# Side-chain chemistry at a minibinder interface with a TfoX/Sxy family protein

The site on this TfoX/Sxy family protein poses a mixed chemical problem. Its strands and loops present nonpolar and aromatic side chains alongside arginine and lysine, so a binder must cover greasy surface while accommodating positive charge. The binder considered here is a helical protein of 71 residues. All structures and effects on binding described below are computational predictions, not measurements.

Target sequence: MSTQKETVEFILEKLGELGRFAVRAMFGEYALYGDGKVVGLICDDQLYVKILPASAELEDICDKDEAYPGSRPHYVVEEVQLSQIPNLSEILINIAKSLPDKKLKKPKPPTRKASAGRRKKSPKKSKHSK

Starting binder sequence: NPEEEENALIDEFIASLNEVKTRGEFYHLMIEIIEIFGPELEKKFYRRLLKEAKRTDNKYIQAMIEFIKQQ

Structure prediction before any mutation:
């Protein structure tokens, strides 16, 4: 139920493309980023890769499991397989390319006068803007 | 408006954190945040977490503070 730093360092070494992969510590486990997108998780000392069209070739190579109780299934990349999947880093980057940018926009500049104008248009309780 | 929607979203995450019972539930929230929140929304959320931490001794609030602080 935790991942050692040594395991994270080993995985990053095997992925090889310096500067494209990073991790973020996540309550004893790690999120793996490729080009700024979450492409997988490192949980219980194993790499878990998102199941997406970009990673579909792993279907014939990797087992599938939850990365943590209640998660979506992921491809499980065993330590020995890190050297046996020579294009793994490319697959991870292709996952990143297929993922959307973060959805929520930066807050607008202070809009107190604009908020007063919106009051004239409609009630202001918990209304959503789409 | 977008600011009201952001505040409502942050309120929902704070409420969800106060209801977390399992590590799996906590991981789910952490992953949603890193996939949804841009840098400015994370910063706003962090300030709200600090305020919430004054009100409660919730270990998941504390863990989330440490998680966001890494940025």
């Amino acid at each position: 139920m935790s991942t050692q730093k040594e395991t994270v360092e080993f995985i990053l070494e095997k992925l090889g493309e310096l500067g494209r992969f990073a991790v973020r510590a996540m309550f004893g486990e790690y999120a793996l980023y490729g080009d700024g997108k979450v492409v997988g998780l490192i949980c219980d000392d194993q790499l878990y890769v998102k199941i997406l069209p970009a990673s579909a070739e792993l279907e014939d190579i990797c087992d599938k499991d939850e990365a943590y109780p209640g998660s979506r299934p992921h491809y499980v990349v065993e330590e020995v397989q890190l050297s046996q999947i020579p294009n793994l880093s490319e697959i991870l980057i292709n996952i990143a390319k297929s993922l959307p940018d973060k959805k929520l926009k930066k807050p607008k500049p202070p809009t107190r006068k604009a908020s007063a104008g919106r009051r004239k248009k409609s009630p202001k309780k918990s209304k959503h803007s789409k | 408006n977008p600011e009201e929607e952001e505040n409502a979203l942050i309120d929902e995450f704070i409420a969800s954190l106060n209801e977390v019972k399992t590590r799996g539930e906590f991981y789910h929230l952490m992953i949603e945040i890193i996939e949804i929140f841009g840098p400015e929304l994370e910063k706003k959320f962090y300030r709200r977490l600090l305020k919430e931490a004054k009100r409660t001794d919730n270990k998941y609030i504390q863990a989330m503070i440490e998680f966001i602080k890494q940025q």

At the outset, the binder's second helix lies across target Met26, Phe27, Val38 and Tyr68, while its third and fourth helices reach target Arg24. Each variant is built from and compared with the parent, meaning the best design up to that point.

## The flanking helices and the target's Phe27 loop

For Glu5→Gln with Leu41→Phe, the predicted outcome is a loss of affinity. Binder Glu5, in the first helix, has no lasting contact, and glutamine only grazes target Lys106 and Pro107. In the third helix, phenylalanine rests on target Leu104 just as leucine does. The pose shifts, but these contacts do not explain the loss or assign it to either replacement.

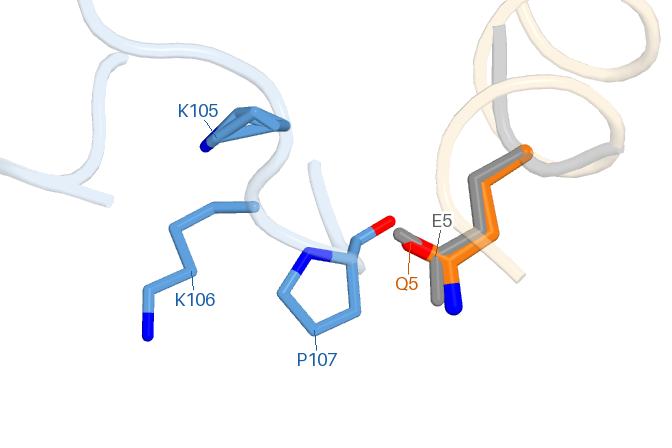
Glu5→Gln near target Lys105, Lys106 and Pro107, with the old side chain gray, the new one orange and target residues blue. In every panel, a dashed line is a polar contact in that particular model; the text goes by what most predictions agree on, which may be fewer bonds.

When Arg23→Lys and Phe26→Leu enter the second helix together, predicted affinity rises. Both positions stay against target Phe27, although lysine gives up arginine's contact with target Met1 and its hydrogen bond to the Phe27 backbone. Binder Ile34 now meets target Tyr33 instead of Arg24, and a few other contacts lapse. The smaller side chains may let the helix settle more favorably, but neither can be credited alone. Both are carried forward.

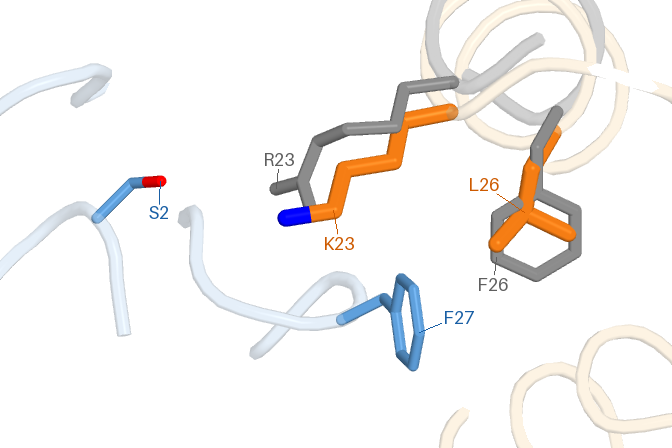
Arg23→Lys and Phe26→Leu with target Ser2 and Phe27.

## The second helix along the target's strands and Tyr68

His28→Asn in the binder is expected to leave affinity essentially intact. Histidine only brushes target Tyr68, whereas asparagine lies against it and hydrogen bonds to both it and the backbone of target Gly70. The new bonds may merely replace bonds to water, and the parent keeps histidine.

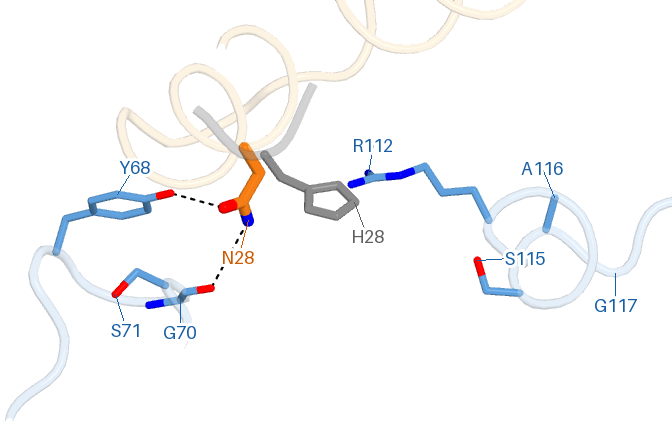
His28→Asn with target Tyr68, Gly70 and Ser71.

For Ile34→Met, the prediction is a gain of affinity. Isoleucine contacts target Tyr33 and Val38, and its backbone hydrogen bonds to target Lys102. In an adjusted pose, methionine loses that bond but keeps the packing and extends it to target Arg24, Met26 and Ala31. A flexible, unbranched, nonpolar chain appears to follow this strand surface better than a short, branched one. Met34 joins the parent.

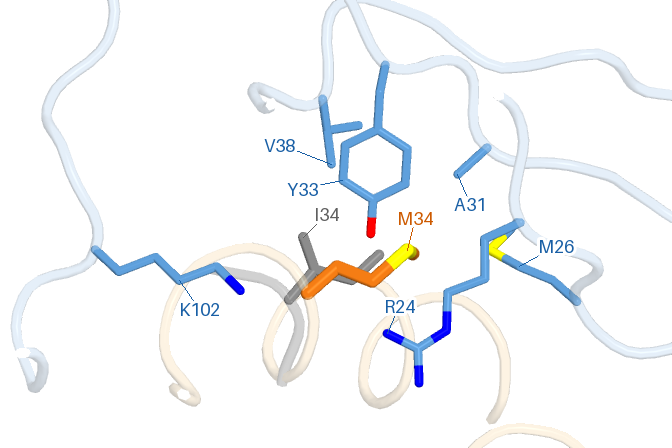
Ile34→Met among target Arg24, Met26, Ala31, Tyr33 and Val38.

With Ile31→Glu and Gln71→Ile in the binder, predicted affinity holds roughly level. Position 31 exchanges packing on target Leu41 for a hydrogen bond to target Tyr68, against which it still rests. The binder's terminal residue leaves target Arg24, as does binder Met34. The new bond might offset these losses, but the pair is not retained.

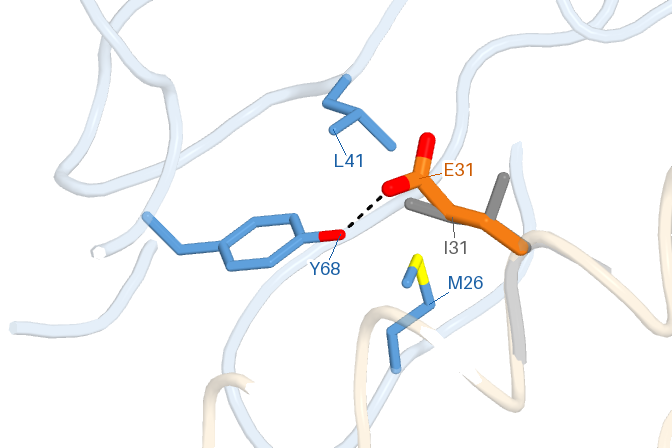
Ile31→Glu with target Met26, Leu41 and Tyr68.

His28→Leu with Ile31→Ala is expected to lower affinity sharply. The variant has no reliable pose, so its contacts cannot be read. In the parent, both residues face target Tyr68, and Ile31 also covers target Leu41. Alanine may be too small to do so, since the longer glutamate is tolerated, but Leu28 could equally contribute.

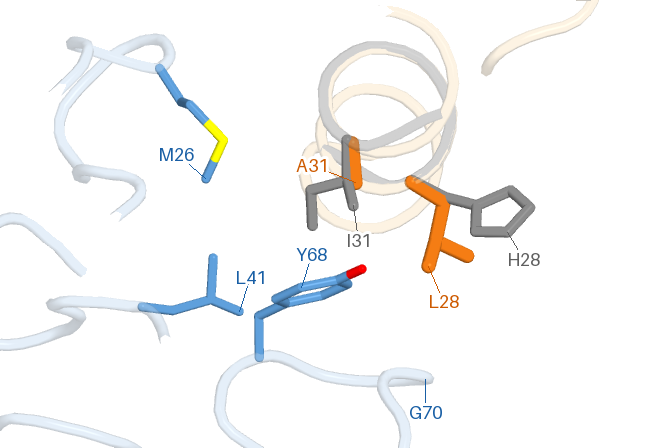
His28→Leu and Ile31→Ala, laid onto the parent's pose near target Met26, Leu41, Tyr68 and Gly70.

## Around target Met26 and Phe27

For Ala63→Met in the fourth helix, little change in affinity is predicted. Either side chain touches target Phe27. As the pose shifts, binder Lys23 and Tyr27 gain hydrogen bonds to the target backbone, while binder Leu26 and Tyr27 lose their packing on Phe27. The extra bulk seems to redistribute contacts without improving them, and alanine stays.

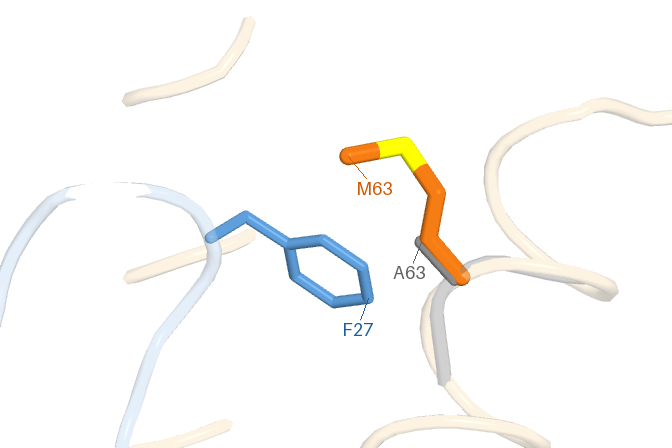
Ala63→Met beside target Phe27.

When Tyr27→Thr is made in the second helix, predicted affinity falls steeply. Tyrosine spans target Met26, Phe27, Glu29 and Tyr68 and hydrogen bonds to the Phe27 backbone. Threonine retains only Met26 and Tyr68. Although it also carries a hydroxyl, it probably lacks the reach to make that bond and the broad ring needed to cover the loop.

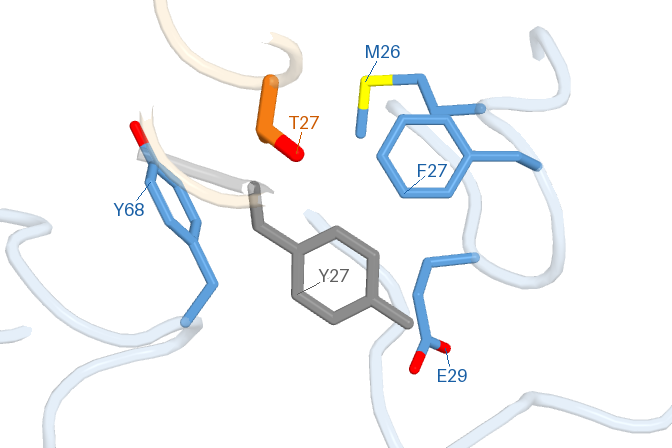
Tyr27→Thr with target Met26, Phe27, Glu29 and Tyr68.

## Target Arg24 and the lysine-rich loop

Met34→Tyr with Pro39→Tyr is expected to reduce affinity greatly. Binder Tyr34 gains hydrogen bonds with target Ala25 and Tyr33 but abandons target Met26 and Val38. Position 39, in the third helix, goes from skimming target Lys105 to lying on target Arg24. Binder Phe67 loses its hold on that arginine, and binder Gln70 its bond to the Ala25 backbone. Either rigid ring could be displacing the fourth helix.

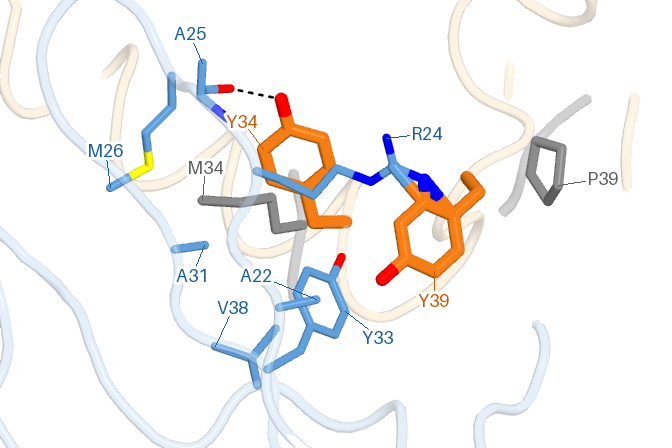
Met34→Tyr and Pro39→Tyr with target Arg24, Ala25, Met26, Tyr33 and Val38.

For Ile36→Trp, the computed affinity is about unchanged. Isoleucine, at the end of the second helix, rests on target Leu104, whereas tryptophan makes only a glancing contact with target Lys102. Binder Tyr60 meets target Phe27 in the shifted pose. The Leu104 contact therefore seems dispensable or readily compensated, and the parent remains as it is.

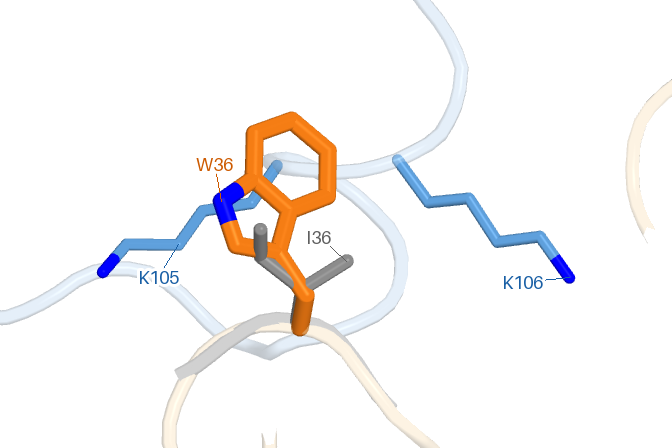
Ile36→Trp near target Lys105 and Lys106.

Once Glu42→Tyr is placed in the third helix, predicted affinity drops markedly. Glutamate forms a salt bridge with target Arg24, while neutral tyrosine just grazes target Lys102. The backbone of binder Phe67 also loses its hydrogen bond to Arg24, suggesting that the salt bridge both pairs the charge and positions the arginine for other partners.

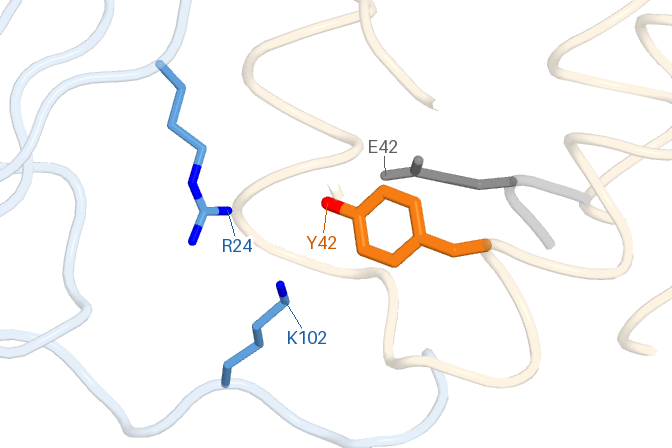
Glu42→Tyr with target Arg24 and Lys102.

Met34→Arg with Gln70→Val is expected to weaken binding severely, and no dependable pose emerges. In the parent, Met34 occupies a largely nonpolar patch, while Gln70 lies on target Arg24 and Ala25 and bonds to the Ala25 backbone. Burying a positive charge beside Arg24 is a plausible cause, although valine also removes a hydrogen-bonding side chain and the effects are not separated.

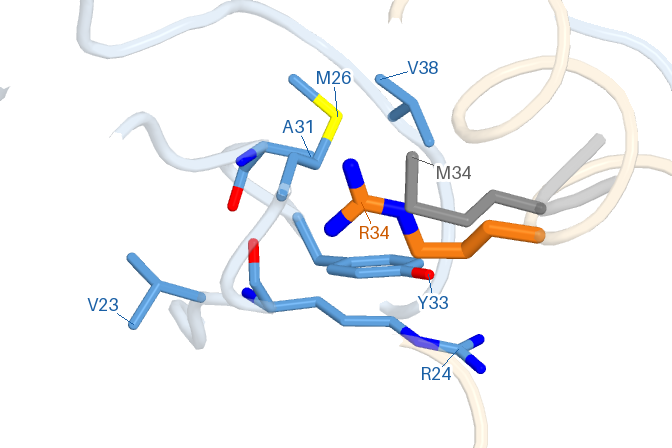
Met34→Arg, laid onto the parent's pose among target Arg24, Met26, Ala31, Tyr33 and Val38.

## The fourth helix and the ends of the second and third

For Phe67→Tyr, the predicted outcome is a large loss of affinity. The ring still packs against target Arg24 and Met26, but the residue's backbone hydrogen bond to Arg24 disappears, and binder Met34 leaves target Ala31. The added hydroxyl may be hard to accommodate here, forcing a shift that disturbs neighboring contacts.

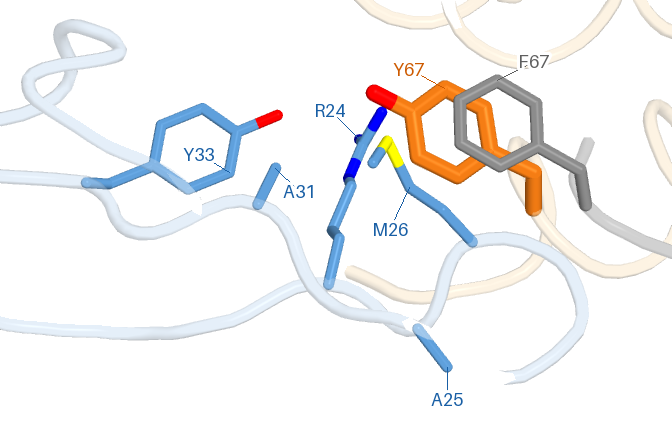
Phe67→Tyr with target Arg24, Ala25, Met26, Ala31 and Tyr33.

When the replacement is Phe67→Val, predicted affinity falls, though less steeply. Valine keeps target Met26 and gains target Phe27 but loses both packing and hydrogen bonding with Arg24. Binder Met34 slips off target Tyr33 and Val38, and new contacts along the second helix apparently do not compensate. Together, these variants suggest that phenylalanine's size and nonpolar tip both matter.

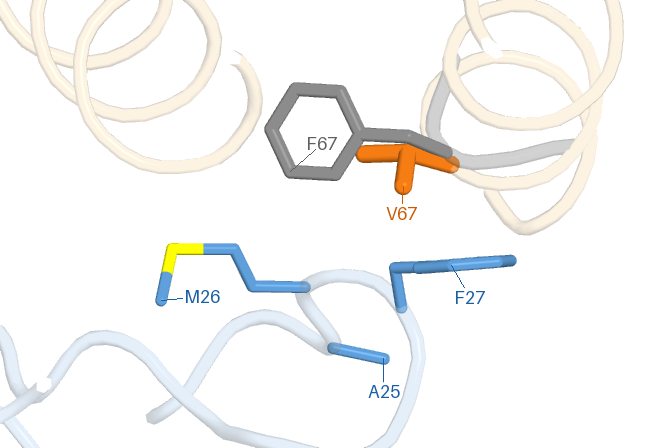
Phe67→Val with target Ala25, Met26 and Phe27.

Pro39→Gln with Gln70→Trp is expected to leave affinity much as it is. Neither new residue stays in contact with the target, so the light touch on target Lys105 and Gln70's interactions with target Arg24 and Ala25 are lost. Meanwhile, binder Gln71 bonds to Arg24, and binder Ile31 and Glu35 gain packing on target Met26 and Val38, respectively. Gln70 thus appears replaceable, but the pair is not adopted.

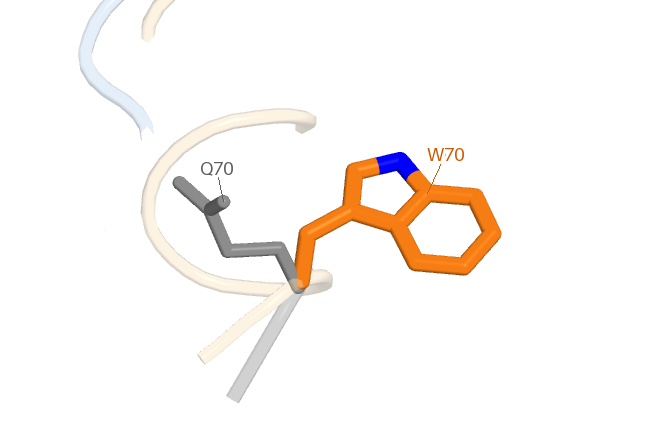
Pro39→Gln and Gln70→Trp are represented by a close-up of the latter, with no target residue near enough to be drawn.

For Ile36→Leu with Glu42→Leu, a large loss of affinity is predicted. Binder Leu36 trades packing on target Leu104 for a hydrogen bond between its backbone and that of target Lys103. Binder Leu42 makes no stable contact, and the salt bridge to target Arg24 is gone. Since position 36 tolerates tryptophan and Glu42→Tyr alone is costly, the missing carboxylate is the likelier cause.

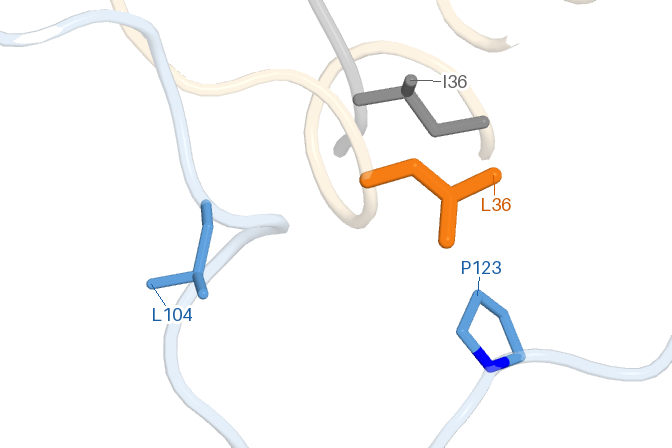
Ile36→Leu with target Leu104 and Pro123.

## The interface as a whole

The best design carries Arg23→Lys, Phe26→Leu and Ile34→Met. Its interface is modelled with confidence, and its predicted binding is much stronger than that of the starting binder.

Final binder sequence: NPEEEENALIDEFIASLNEVKTKGELYHLMIEIMEIFGPELEKKFYRRLLKEAKRTDNKYIQAMIEFIKQQ

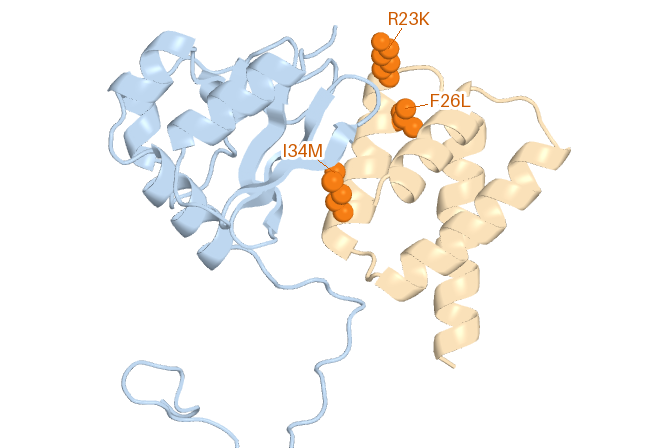
The final complex, with the target pale blue, the binder pale orange and side chains that differ from the start as orange spheres.

The predictions favor an interface carried by binder positions 27, 34, 42 and 67. Position 27 suits tyrosine, whose ring and hydroxyl can engage the target's Phe27 loop, and position 34 suits flexible, nonpolar methionine across the target's strands. Position 42 calls for a carboxylate facing target Arg24, and position 67 for phenylalanine against target Arg24 and Met26. Lysine at 23 and leucine at 26 are favored as a pair, and position 31 probably needs enough length to reach target Tyr68.

The models argue against shortening binder Tyr27, removing the charge of Glu42, and shrinking or hydroxylating Phe67. Tyrosine or arginine at 34 and alanine at 31 are also suspect, although each appears only alongside another replacement. Binder positions 28, 36, 63, 70 and 71 each accept at least one alternative, but extra bulk or hydrogen bonds there bring no predicted gain.